Scientist: The target is a Rho RNA-BD domain-containing protein from Alphaproteobacteria.

Target sequence: MNLQELKQKSPSELISQAEKLGIKNPSTLRKQEILFSILKKLADKNEQITGGGVLEVLQDGFGFLRAIESNYLPGPDDIYVSPSQIRKFGLRTGDSVEGEIRAPKDAERYFALLKVSQINFETPEKARNLKKHLII

Starting minibinder: SSELYEMLRKAEEELRERKKEFKEFIREIEERDENGKDTEKMEEEAIDMWAEIMNLMFEIEKLKAMIARQ

A model of the two together, with the target as the first chain:
């Protein structure tokens, strides 16, 4: 299940999908609440969730994958990227990153990136090699 | 009020301490990764630490807004 694909669905499609997952009274929820409920149910079933965005590295060294539908401004669908992942994969502000994500837990506010699968539409190994050839 | 300013001061001190702990924990993850060891469980713990930092930052912004209204 891809987060961006799920976000493109109409409210009626999300309500229908939520009902199939056993979520109660989804028509009483805002779209974002339906979305989080669906993702939480999928996570409970150990179903893989994927997502992505454009990385903004912040002052403290961590980052967010920002969504195009928010004009890359801060938003509730932002995906946390750890400083160790940024270092490991040589990520920079402006990189397009895709991978395995997880939905926020009860005390959390944001999605989190678990694994990197693509950087600028390439595998992490190939993207790293391309950056090495650009350093002169 | 002095109560709100004291709450803000304490929250900002706690934020600094949690950021320091987080930075040290990230350094441990990076060292483990450089040694070729698995870091998945440590990254999950780092998310928990980061989430607490973000929640605390949110509370600090709320306190600042309350002070600005007075």

Colleague: Every structure and every effect on binding here is a computed prediction, not a measurement.

Scientist: What does D33->E do in the binder's first helix?

Colleague: Predicted affinity is about the same. The longer glutamate still touches the target's K88 but loses aspartate's salt bridge to it, suggesting that this charge pair matters little. The starting design remains the running best.

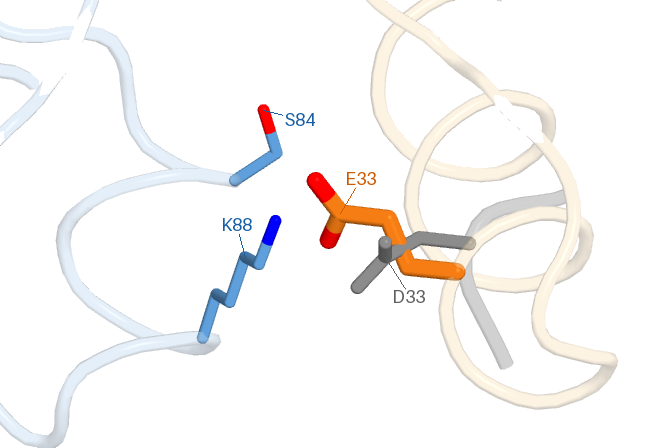
D33->E near the target's S84 and K88, with the old side chain gray, the new one orange and target residues blue. The close-ups each come from a single predicted structure, whose polar contacts are dashed; only those that persist from model to model count as bonds in the text.

Scientist: How about I29->V with E43->D, one in each helix?

Colleague: That design is predicted to bind much more weakly. I29 rests against the target's S84, and E43 hydrogen-bonds to its S82 and S84. Shorter side chains may fall short of these serines, but the new placement is uncertain and neither mutation can be singled out.

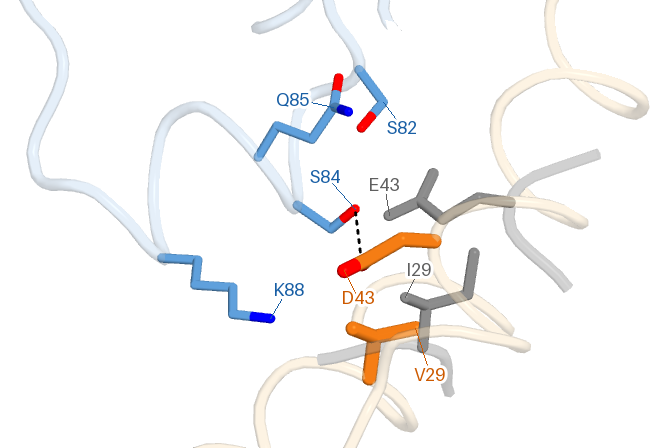
E43->D and I29->V beside the target's S82, S84, Q85 and K88.

Scientist: And E30->K in the first helix?

Colleague: Predicted affinity is far lower, with no reliable bound arrangement. E30 lies against the target's S84 and forms a salt bridge with its R87. Lysine would bring a positive charge to that arginine, so repulsion is a likely cause.

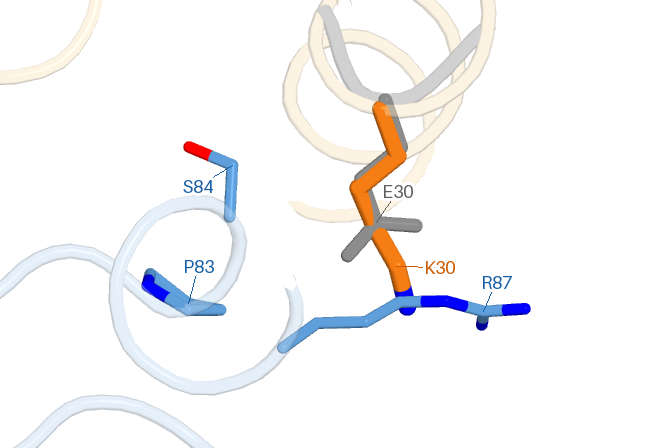
E30->K overlaid on the earlier pose, near the target's P83, S84 and R87.

Scientist: What happens with E44->N in the second helix?

Colleague: It is predicted to bind more weakly. E44 makes salt bridges with the target's R102 and K105, which neutral asparagine cannot do. That may explain the drop, though the mutant's position is uncertain.

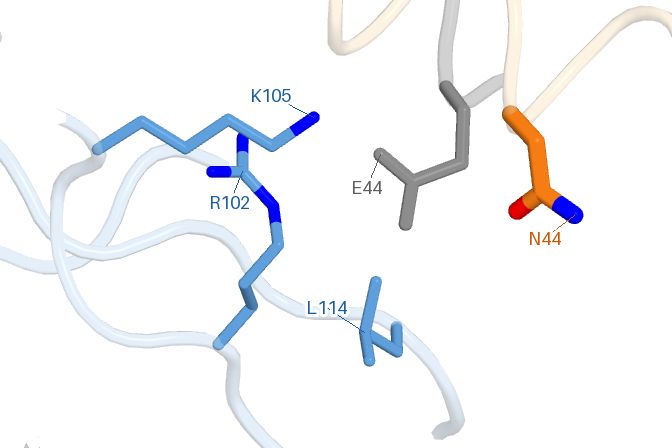
E44->N with the target's R102, K105 and L114.

Scientist: What about I26->Y together with F58->M?

Colleague: Predicted affinity falls sharply. I26 sits against the target's P83, and F58, in the second helix, against its R109. Tyrosine might crowd the proline, or methionine might lack the flat face that suits arginine. With no dependable complex, both remain guesses.

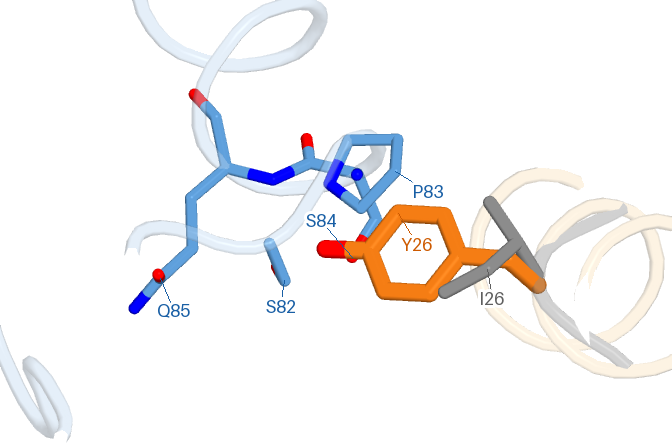
I26->Y superimposed on the earlier pose, beside the target's S82, P83, S84 and Q85.

Scientist: How does A51->G fare in the second helix?

Colleague: The design is predicted to bind far more weakly, and its docking is unclear. A51's methyl group touches the target's E108. Glycine removes that group and tends to destabilize helices, and either effect could contribute.

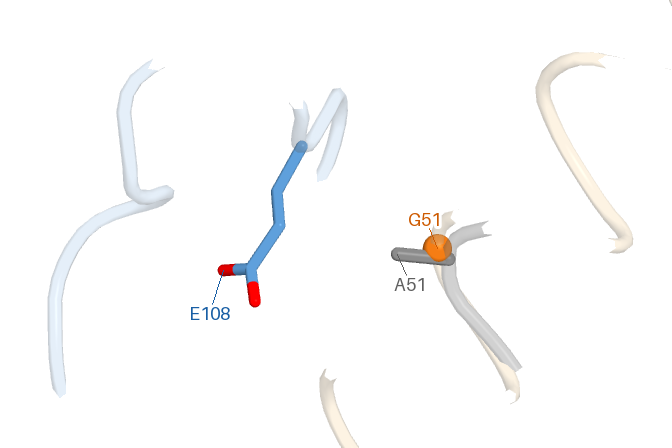
A51->G laid over the earlier pose, next to the target's E108.

Scientist: And E30->S combined with W50->A?

Colleague: Predicted affinity is lower, and the binder has no clear placement. W50, in the second helix, covers the target's aromatic patch of F62, F64, Y80 and Y110. Alanine would leave that largely bare, while serine cannot keep E30's salt bridge to the target's R87. Either loss could matter.

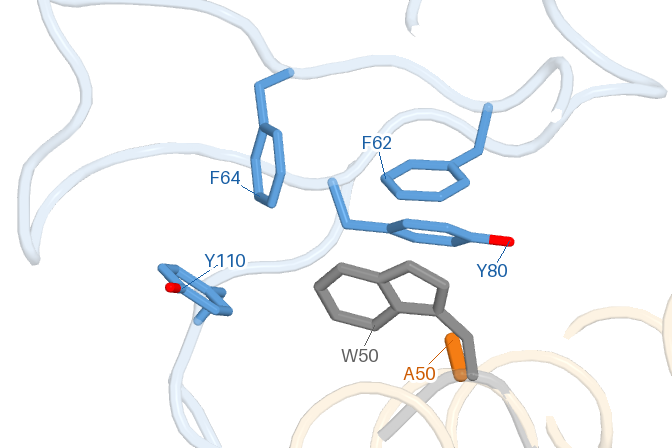
W50->A overlaid on the earlier pose, facing the target's F62, F64, Y80 and Y110.

Scientist: What does W50->F give?

Colleague: This design is predicted to bind more tightly and becomes the running best. Phenylalanine meets the same target residues, F62, F64, Y80 and Y110, and the binder's M54 now reaches Y110 too. Perhaps the smaller ring preserves aromatic packing while letting the helix settle closer.

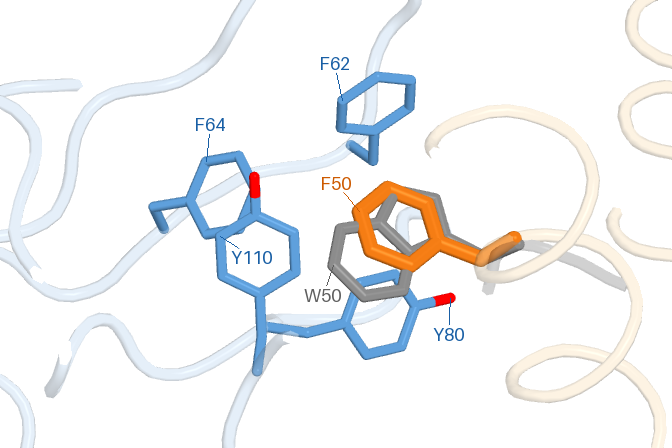
W50->F among the target's F62, F64, Y80 and Y110.

Scientist: Keeping F50, what about E44->K and A46->E in the second helix?

Colleague: Predicted affinity is much lower. K44 gives up the salt bridges to the target's R102 and K105 and finds no lasting partner. Where A46 only grazed the target's Y80, E46 touches its S82 and hydrogen-bonds to S84. Meanwhile, the binder's E43 loses its bond to S82, and its D33 leaves the target's K88.

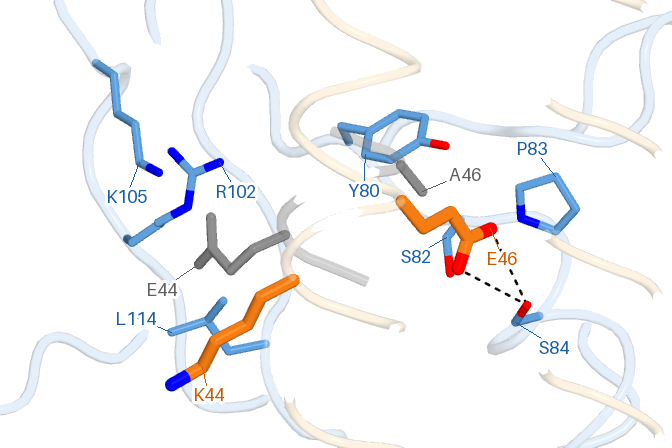
E44->K and A46->E with the target's Y80, S82, S84, R102 and K105.

Scientist: How about E43->R with F58->R?

Colleague: The pair is predicted to bind much more weakly, without a trustworthy pose. Arginine might disrupt E43's hydrogen bonds to the target's S82 and S84, and replacing F58 would put a positive charge beside the target's R109. Their effects cannot be separated.

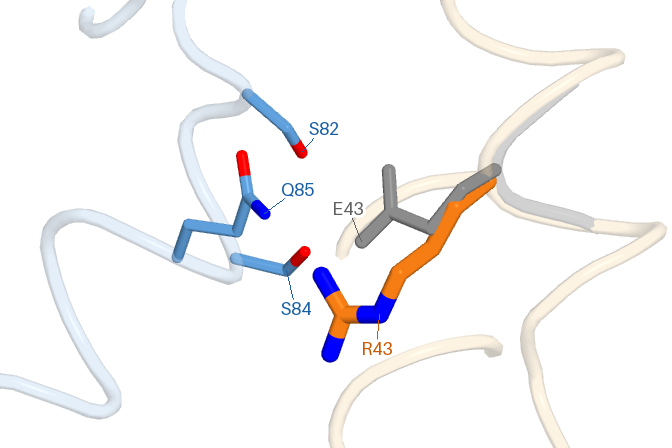
E43->R superimposed on the earlier pose, near the target's S82, S84 and Q85.

Scientist: And E44->K alone?

Colleague: Predicted affinity is far lower, so this mutation is damaging even without A46->E. Lysine again finds no stable contact in place of the salt bridges to the target's R102 and K105. Together with the asparagine result, this suggests that removing the negative charge is costly and reversing it costlier.

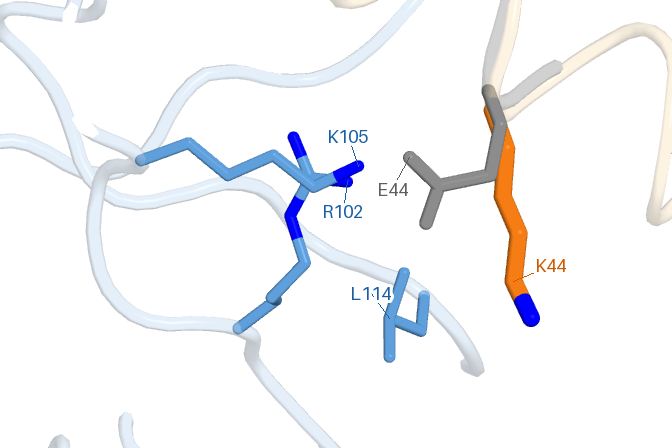
E44->K beside the target's R102, K105 and L114.

Scientist: What comes of D33->N with A51->M?

Colleague: This design is predicted to bind much more tightly, and the running best now carries N33, F50 and M51. N33 touches the target's K88 without a salt bridge. M51 keeps alanine's contact with the target's E108 and extends to Y110, plausibly filling space beside the aromatic patch, though neither mutation can take sole credit.

Elsewhere, the binder's E40 gains a salt bridge to the target's K115, E43 meets the target's Q85, and D48 pairs with the target's R102. The binder's E44 loses its bridges to R102 and K105.

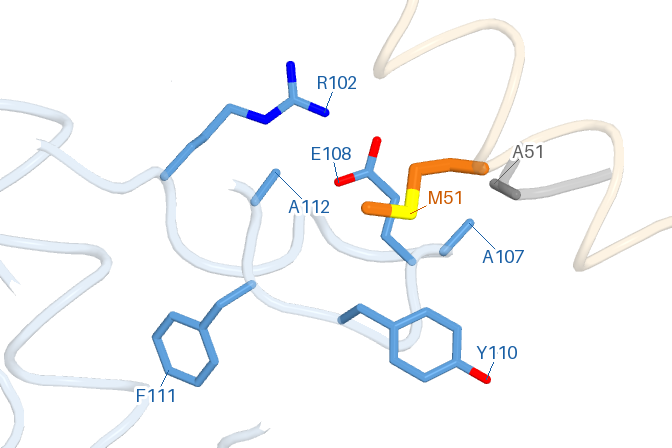
A51->M near the target's R102, A107, E108 and Y110.

Scientist: From there, what about F22->M in the first helix and E40->Y in the second?

Colleague: Predicted affinity is essentially unchanged, so the running best stands. F22 rests on the target's P83, whereas M22 only brushes its Y80. Y40 trades contact and a salt bridge with the target's K115 for a hydrogen bond to its E100 and packing against E100 and L114. Gains and losses may cancel.

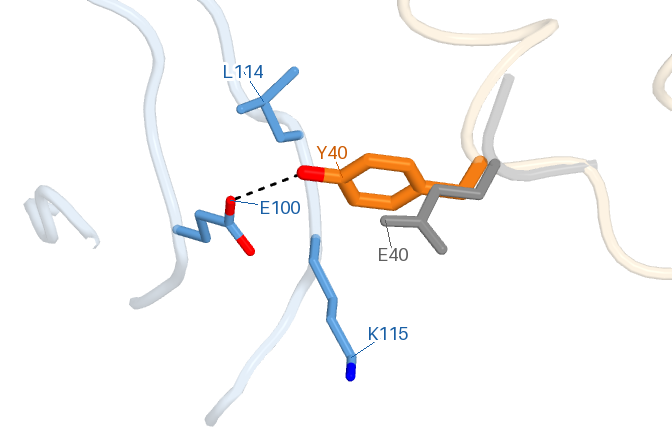
E40->Y with the target's E100, L114 and K115.

Scientist: And F22->M with F50->V?

Colleague: That combination is predicted to bind far more weakly, and its placement is unreliable. In the running best, F22 meets the target's P83, and F50 its F62 and Y80. Since M22 is tolerated alongside Y40, suspicion falls on valine, which is probably too small to cover those rings, but this is indirect evidence.

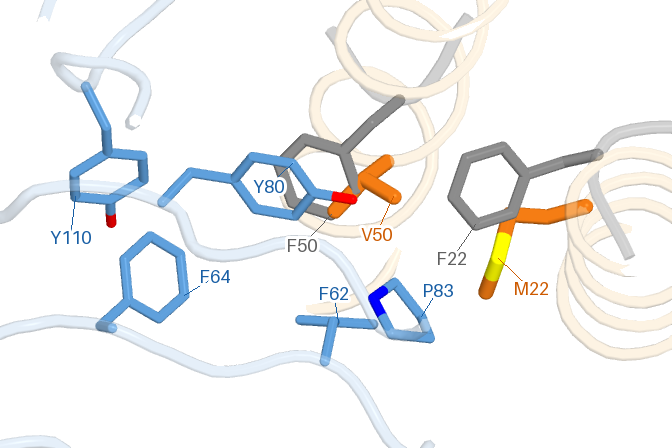
F50->V and F22->M near the target's F62, F64, Y80, P83 and Y110.

Scientist: What does A46->E do by itself?

Colleague: Predicted affinity is lower. A46 has no persistent contact, while E46 touches the target's S82 and hydrogen-bonds to S84, including its backbone. The binder's E43 and M51 also gain contacts with the target's K88 and Y80, respectively. However, the binder's I26, I29 and E30 all lose S84, so the glutamate may displace first-helix packing worth more than the new bonds.

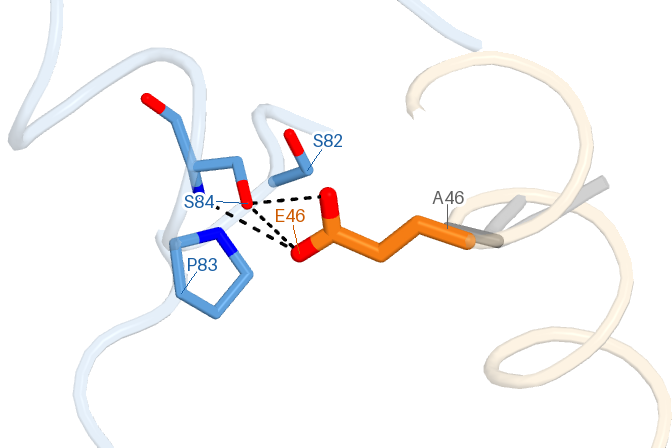
A46->E beside the target's S82, P83 and S84.

Scientist: How about I29->Y with N55->V?

Colleague: The design is predicted to bind much more weakly, with no convincing docked structure. Tyrosine may be too bulky where I29 meets the target's S84. In the second helix, valine's side chain cannot replace N55's hydrogen bond to the backbone of the target's A107. Either could be responsible.

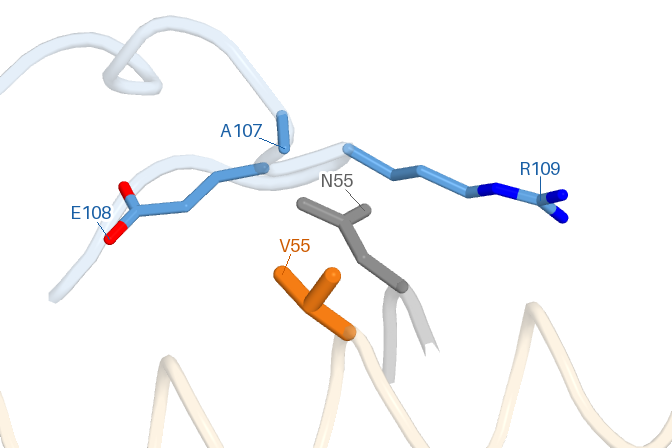
N55->V near the target's A107, E108 and R109.

Scientist: And E30->I with I47->T?

Colleague: Predicted affinity hardly changes, and the running best stays. I30 still lies against the target's S84 and R87, without the salt bridge. In the second helix, T47 keeps the target's Y80 but loses its R102 and A112. Binder-to-target contacts also vanish from I26 to S84, N33 to K88 and E40 to K115, the last a salt bridge. The contacts don't explain why these losses are tolerated.

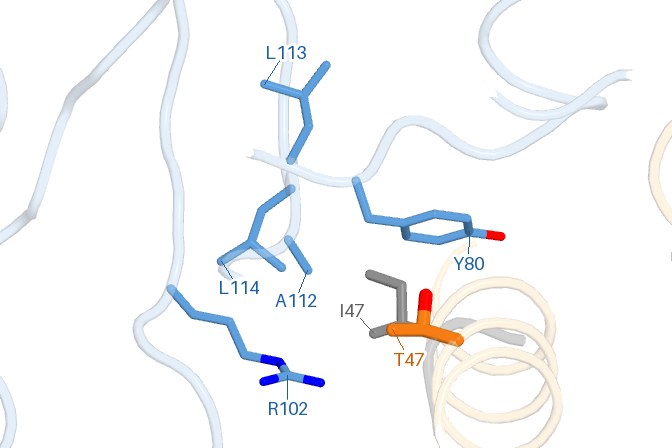
I47->T with the target's Y80, R102, A112, L113 and L114.

Scientist: Which design is best overall?

Colleague: The one carrying D33->N, W50->F and A51->M. It has a confidently modelled interface and is predicted to bind much more tightly than the start.

Its sequence: SSELYEMLRKAEEELRERKKEFKEFIREIEERNENGKDTEKMEEEAIDMFMEIMNLMFEIEKLKAMIARQ

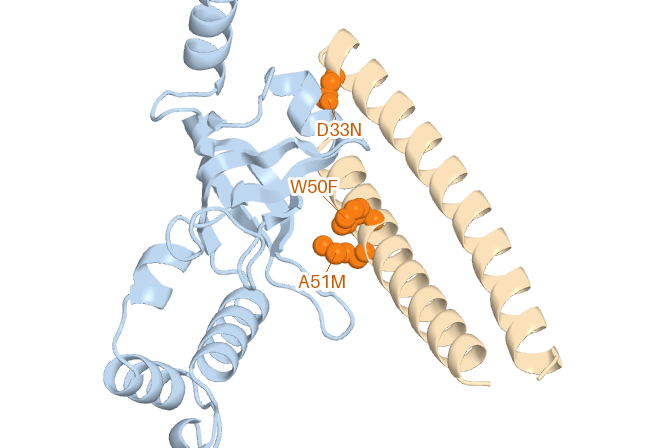
The final complex, with the target pale blue, the binder pale orange and the mutated side chains as orange spheres.

Scientist: So what does this target want from a binder?

Colleague: The predictions favor hydrophobic coverage of the target's aromatic patch by the second helix. At binder position 50, phenylalanine does better than tryptophan, and designs with small residues there fare poorly. The binder's M51 and M54 extend that coverage to the target's Y110, while glycine at 51 is disfavored.

Around the target's S82, P83 and S84, the predictions favor keeping the binder's I26, I29 and hydrogen-bonding E43, with a small alanine at 46. The binder's N55 and F58 hold the target's A107 to R109 loop. Apart from position 46, the support for these comes from paired mutations, so their individual importance is uncertain.

Near the target's R102 and K105, the favored binder residues are acidic, E44 and D48. Avoid lysine at binder positions 30 and 44, which face positive charges. Salt bridges from 30, 33 and 40 appear dispensable in some combinations, and extra hydrogen bonds are not expected to help if they displace existing packing.